Reshaping a minibinder against a bS18 acetyltransferase

The surface this binder covers runs from the end of a helix, across several strands, to the loops beside them, and it mixes nonpolar side chains with charged ones. It belongs to the [ribosomal protein bS18]-alanine N-acetyltransferase of Proteinivorax. The binder, 94 residues long, faces it with its second and third helices. All structures here are predicted, and every verdict on binding is computed from them, not measured.

Target: MGQYTITPMEDRHISAVVDIEKAVFPNPWSRDAFEKEINENHLANYFVVLHNQKPIGFIGGWFILDECHITNVAVLPSYRRKGLAKKMIAALLELCRAKGVSSVTLEVRASNKGAQKLYKGAGFEVMGVRKAYYTDNNEDALLMWLTEL

Starting binder: SEDEELLEEMRSLMEAVIEALENREEPSEDEQLEIFQELTEEMKEVMKRVKKSKNEEVKELFERLKRLLFVFYWNIRHGGDFDFDDFPWYLFRR

Co-folded model of the target and the binder:
């Protein structure tokens, strides 16, 4: 049993991150999108969770003024229910506090009850809905916010 | 006055955000992101000055500018599918 480590995402992680993205999301980001995100987007902050030095999950978002807009949270299915997503959220929130960010938001599928429960447990609340937000099946997104960070 | 200068800066930034939104339908995505990052950096300095001001007009104008910047953010995140013809431009032009 290896130890889990959370560290900032680097170029050497991108191949594995793309594989995770493809395994988790129906409309995955491209490799080029991740490369640009970590190398060219000064607003973006991304972490990976490593198991035996291999990325098996990641989180990231854009820090815009006093808000963080989470863009991705993913853990490979075989590594779920080990508290890893919660740990990645905590790492991102710690960075948010250090940077003076006062609120965090994300979108989550209305059907994804597991993720909703995870985010509620981290202190997020549903505050809105974006109708037909996910283009693959026209599913609504719940807008969840963590305020007063 | 410092508040009058700040108001003028914010109005200029609002015009810049609106211009960027109007011109982004056929973009290099890299160009959109670069413009957004530059606008965000300018707004960070403005935000620091707004926080020090007691002028309600300054605070109200900043909130409008902030909302407009986040419209630009959403447009970038969603690949330019935003319907600019239905966007309430009248809330952001004076």

Each mutant alters the binder and is compared with the best design so far. Mutations come in pairs, so their individual effects usually remain uncertain.

The first mutant, Thr40→Val with Arg77→Phe, is far less likely to bind, by the model. Arg77 forms a salt bridge with the target's Glu107, which an uncharged ring cannot replace. The binder repositions, with Phe77 against the target's Glu40 and Asn41. Val40 gives up threonine's contact with the target's Ile64, and the bridge from binder Asp30 to target Lys36 disappears.

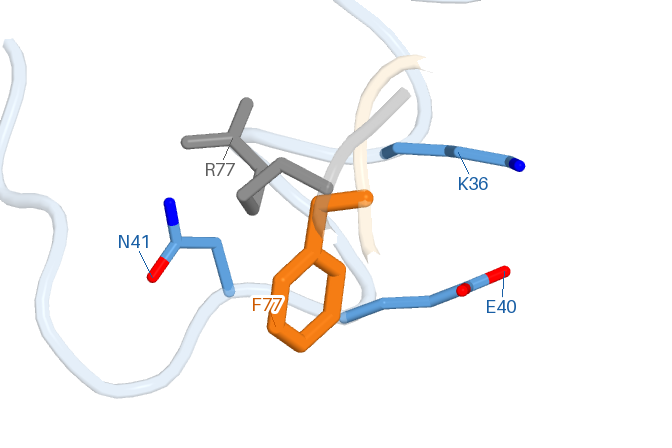
Arg77→Phe near target Lys36, Glu40 and Asn41, with the old binder overlaid on the new pose, the old side chain gray, the new one orange and target residues blue. Each close-up shows one of several predicted models, with close polar atoms joined by dashes; only those that persist from model to model count as bonds in the text.

Leu69→Pro with Ile76→Leu ranks much worse, and the model cannot place the binder reliably. Leu69 normally rests against the target's Leu65, while Ile76 only grazes its Trp62. Proline lacks the backbone hydrogen that a helix needs, so distortion of the third helix is a plausible cause.

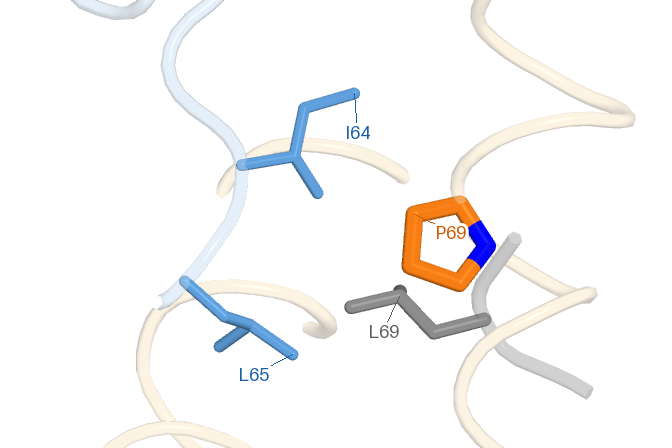
Leu69→Pro beside target Ile64 and Leu65.

Met43→Ser with Lys66→Arg gives a predicted loss. Arginine keeps lysine's salt bridges to the target's Asp66 and Glu67 and also touches its Leu65. The short, polar serine hardly reaches that leucine, which methionine covers, so lost nonpolar contact seems the likelier cost.

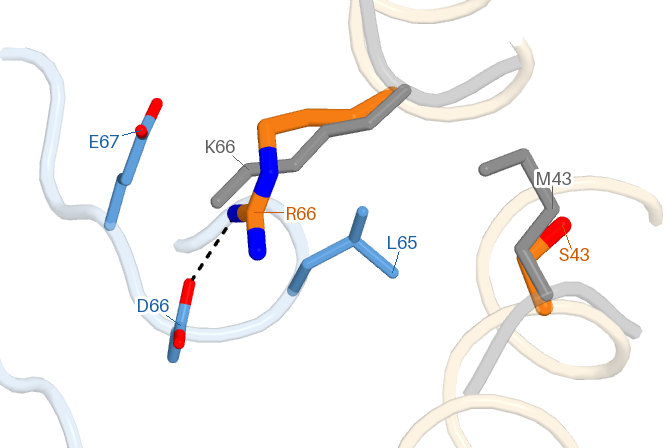
Lys66→Arg and Met43→Ser beside target Leu65, Asp66 and Glu67.

Combining Thr40→Asn and Tyr73→Phe brings a large predicted loss. Asn40 leaves the target's Ile64, instead touching its Leu43 and hydrogen bonding to its Leu65 backbone. Phe73 retains tyrosine's contacts with target Trp62 and Ile64 but loses His69. The new hydrogen bond apparently does not make up for the disturbed packing.

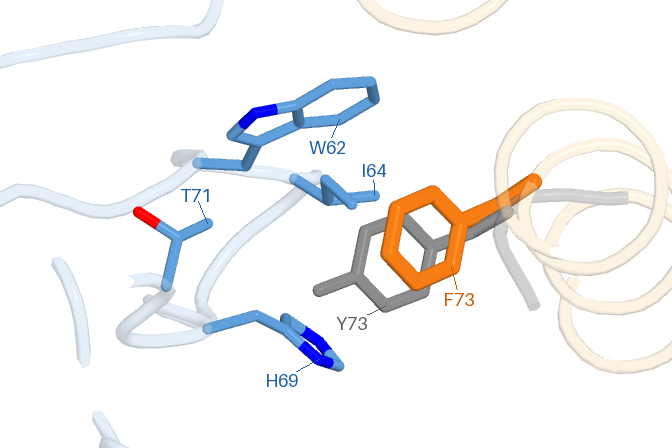
Tyr73→Phe among target Trp62, Ile64, His69 and Thr71.

With Gln37→Glu and Arg77→Asp, the binder ranks far worse and has no dependable placement. Gln37 donates hydrogen bonds to the target's backbone at Glu40 and His42, which a charged glutamate cannot do. Asp77 would also put negative charge where arginine pairs with the target's Glu107. Either change could be damaging.

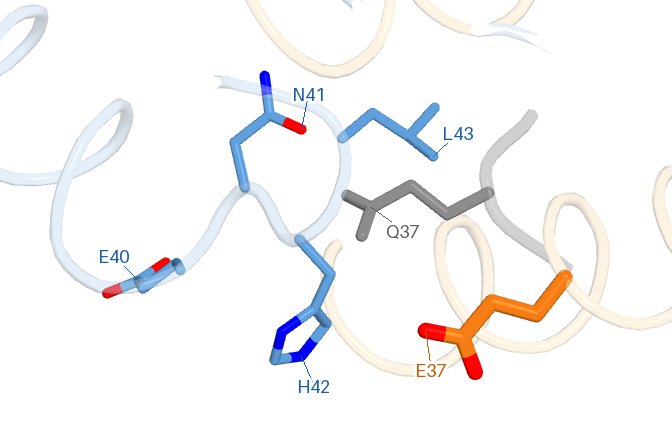
Gln37→Glu near target Glu40, Asn41, His42 and Leu43.

Phe36→Leu with Phe70→Ile leaves the ranking about level. Leu36 keeps the target's Leu43 and Trp62 but lets go of Ile64, while Ile70 keeps the target's Ile64 and His69 but lets go of Glu67. Binder Leu69 now reaches Ile64 as well. Smaller nonpolar side chains seem adequate at both sites, but the starting binder remains the best design so far.

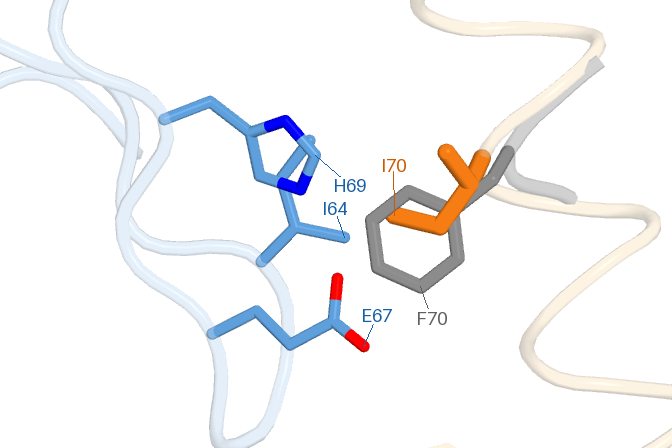
Phe70→Ile beside target Ile64, Glu67 and His69.

Trp74→Asp with Gly80→Lys ranks better. Tryptophan lies against the target's Glu107, whereas aspartate forms a salt bridge with its Arg130. In a binder loop, Lys80 touches the target's Tyr133 where glycine had no lasting contact, although it also brings positive charge near Arg130. The new bridge is a reasonable explanation, but neither mutation is tested alone. Both are carried forward.

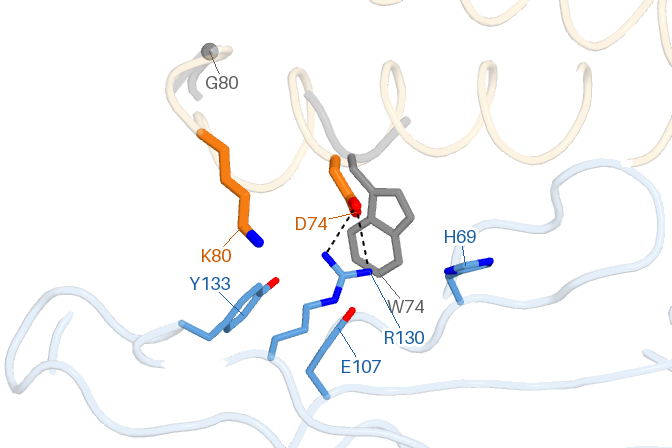
Trp74→Asp and Gly80→Lys near target His69, Glu107, Arg130 and Tyr133.

The next mutant carries Met47→Val and Tyr73→Leu and is much less likely to bind, by the model, which finds no convincing arrangement for the complex. Met47 reaches the target's Leu65 and Asp66, and Tyr73 spans its Trp62, Ile64 and His69. Both replacements are nonpolar but shorter, suggesting that reach and shape matter too.

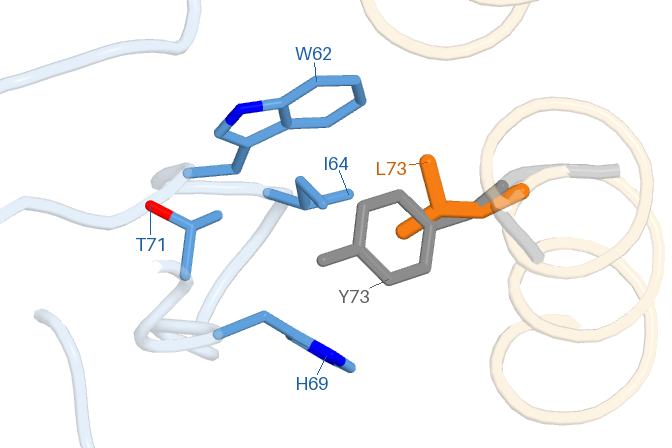
Tyr73→Leu among target Trp62, Ile64, His69 and Thr71.

A large predicted loss follows Phe36→His with Tyr73→Ser. The more polar His36 keeps the target's Leu43 and Ile64 but loses Trp62, and Ser73 retains only Trp62 of tyrosine's partners. Binder Phe70 also parts from target Ile64. Together the mutations probably leave this nonpolar patch poorly covered.

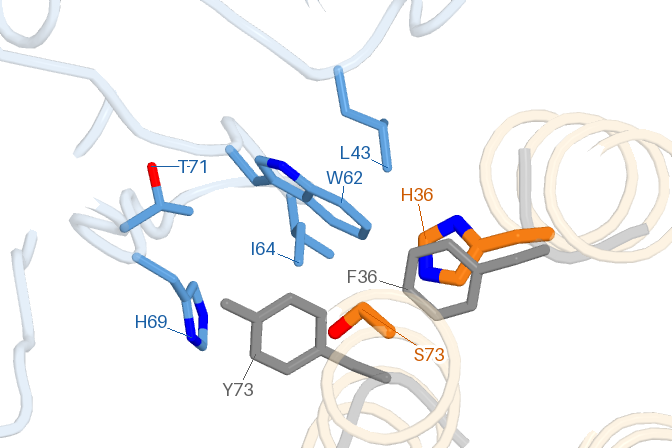
Phe36→His and Tyr73→Ser around target Leu43, Trp62, Ile64 and His69.

Gln37→Ser with Arg77→Tyr ranks far worse. In the best design so far, Gln37 hydrogen bonds to the target's Asn41 and His42, but serine makes no lasting contact. The binder adopts a different orientation, with Tyr77 against the target's Asn41 and Trp62 instead of its Thr71 and Glu107. Removing arginine's salt bridge may again release an anchor.

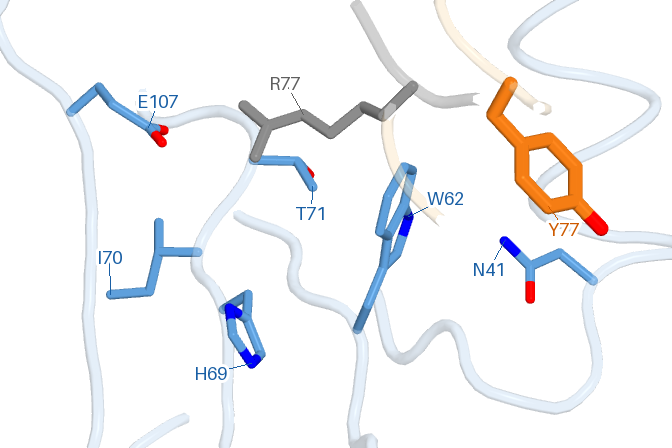
Arg77→Tyr with target Asn41, Trp62, Thr71 and Glu107.

Pairing Phe36→Leu with Gln37→Met makes the binder more likely to bind, by the model. Leu36 again keeps the target's Leu43 and Trp62 while releasing Ile64. Met37 gives up glutamine's hydrogen bonds but lies along target Asn41, His42 and Leu43, and as the binder adjusts, its Thr40 also meets Leu43. Position 37 therefore seems to need length more than hydrogen bonding. Leu36 appeared earlier in a neutral pair, which points toward methionine without isolating it. This becomes the best design so far.

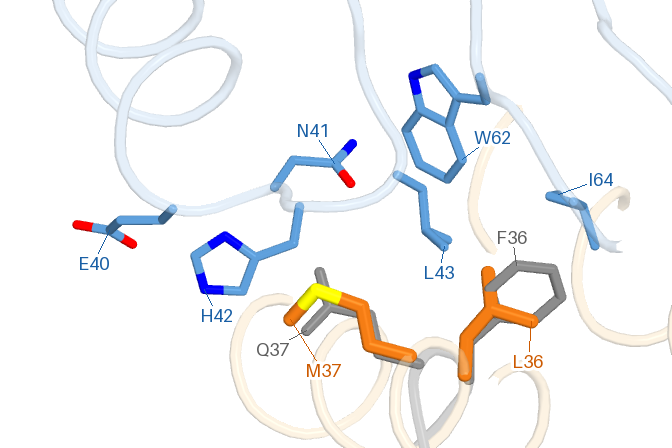
Gln37→Met and Phe36→Leu beside target Asn41, His42, Leu43, Trp62 and Ile64.

Leu33→Val with Leu69→Phe produces a steep predicted loss. Valine loses leucine's hold on the target's Asn41 and Trp62. Phe69 adds target Ile64 to the existing Leu65 contact, but the binder moves and its Thr40 loses both. The larger ring may be displacing its neighbor.

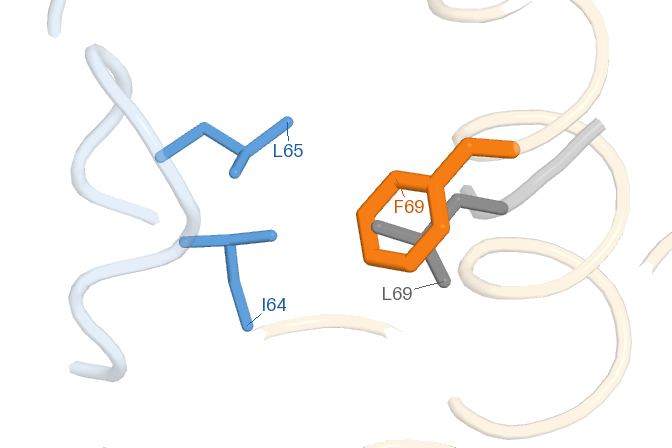
Leu69→Phe beside target Ile64 and Leu65.

The mutant with Phe70→Trp and Tyr73→Phe ranks worse. Trp70 hydrogen bonds to the target's His69 and touches its Arg130, but abandons its Ile64 and Glu67 as the binder shifts. Phe73 keeps all of tyrosine's partners this time. Tryptophan may be too bulky, though a cost from the missing tyrosine hydroxyl cannot be excluded.

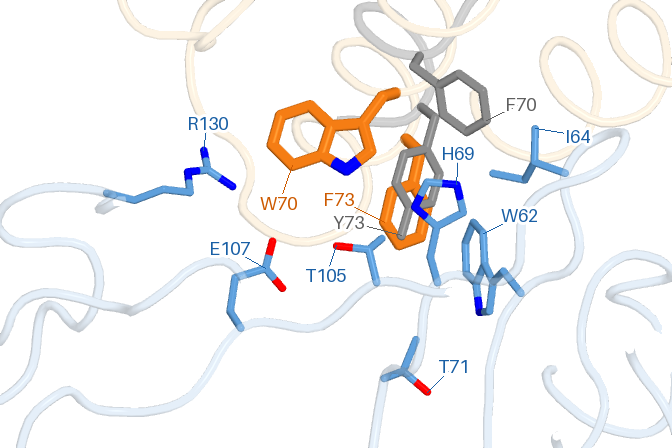
Tyr73→Phe and Phe70→Trp near target Trp62, Ile64, His69 and Arg130.

For Met47→Trp with Asp74→His, the result is a predicted loss. Trp47 touches the target's Leu65 and Asp66 just as methionine does, although the binder moves and its Thr40 leaves target Ile64. His74 gives up the bridge to the target's Arg130 and only brushes its His69 and Glu107. This fits a preference for an acid at position 74.

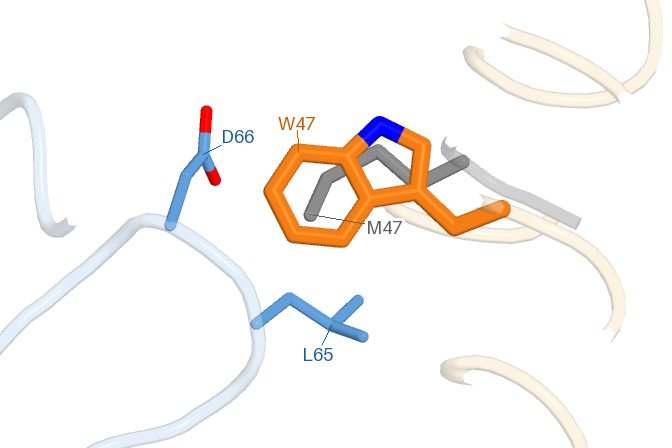
Met47→Trp beside target Leu65 and Asp66.

Asp30→Asn with Leu69→Tyr is far less likely to bind, by the model. Neutral asparagine loses the salt bridge to the target's Lys36. Tyr69 behaves like the earlier phenylalanine, touching target Ile64 and Leu65 while the binder shifts and its Thr40 loses both. The repetition strengthens the inference that a ring crowds this spot.

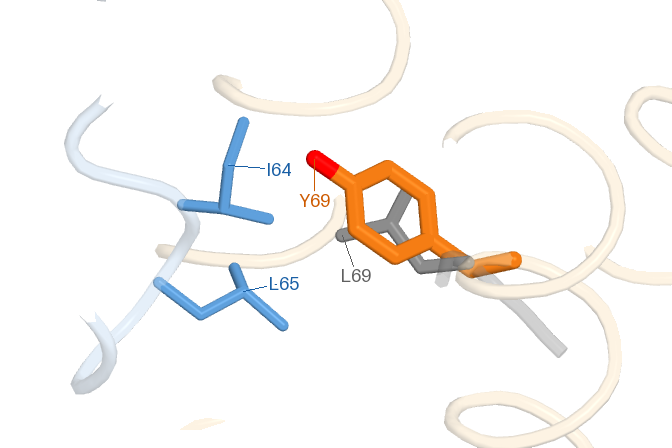
Leu69→Tyr beside target Ile64 and Leu65.

Leu33→Gln with Leu69→Asn ranks much worse. Gln33 keeps the target's Trp62 but loses its Asn41, and Asn69 leaves the target's Leu65 and scarcely meets its Ile64. In the shifted complex, binder Phe70 also loses Ile64 and Glu67. Polar amides appear to be poor substitutes for these leucines, even at similar size.

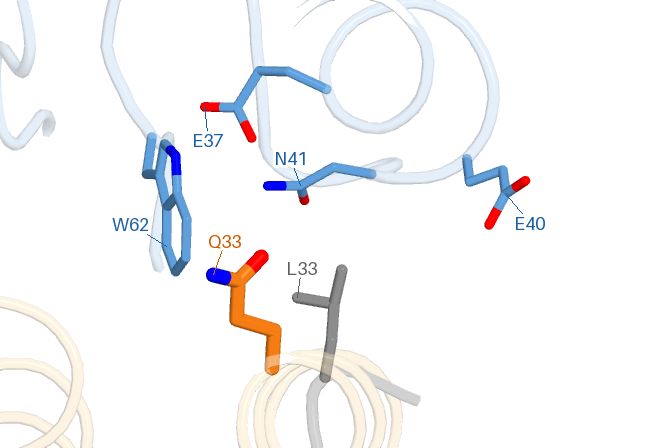
Leu33→Gln near target Glu37, Glu40, Asn41 and Trp62.

The best design overall carries Phe36→Leu, Gln37→Met, Trp74→Asp and Gly80→Lys. It ranks better than the start, and its interface is predicted with confidence.

Final binder: SEDEELLEEMRSLMEAVIEALENREEPSEDEQLEILMELTEEMKEVMKRVKKSKNEEVKELFERLKRLLFVFYDNIRHGKDFDFDDFPWYLFRR

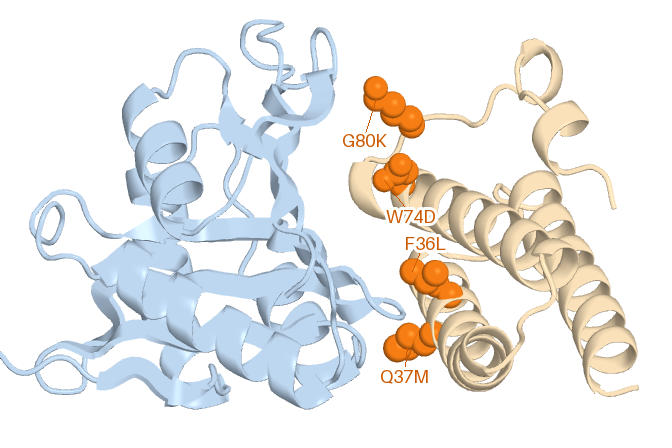
The final complex, with the target pale blue, the binder pale orange and the side chains that differ from the start as orange spheres.

For this target, the predictions favor closely fitted cover over its Leu43, Trp62, Ile64 and Leu65. On the binder, that means leucine at 33 and 69, leucine or phenylalanine at 36, threonine at 40, methionine at 37, 43 and 47, phenylalanine or perhaps isoleucine at 70, and tyrosine at 73.

Around that patch they favor complementary charges: binder Asp30 for target Lys36, binder Lys66 for target Asp66 and Glu67, binder Asp74 for target Arg130, and binder Arg77 for target Glu107. With the caution that these lessons come from paired mutations, they argue against breaking those bridges, putting proline or an aromatic ring at 69, enlarging 70, and shortening the central side chains at 33, 37, 43, 47 and 73.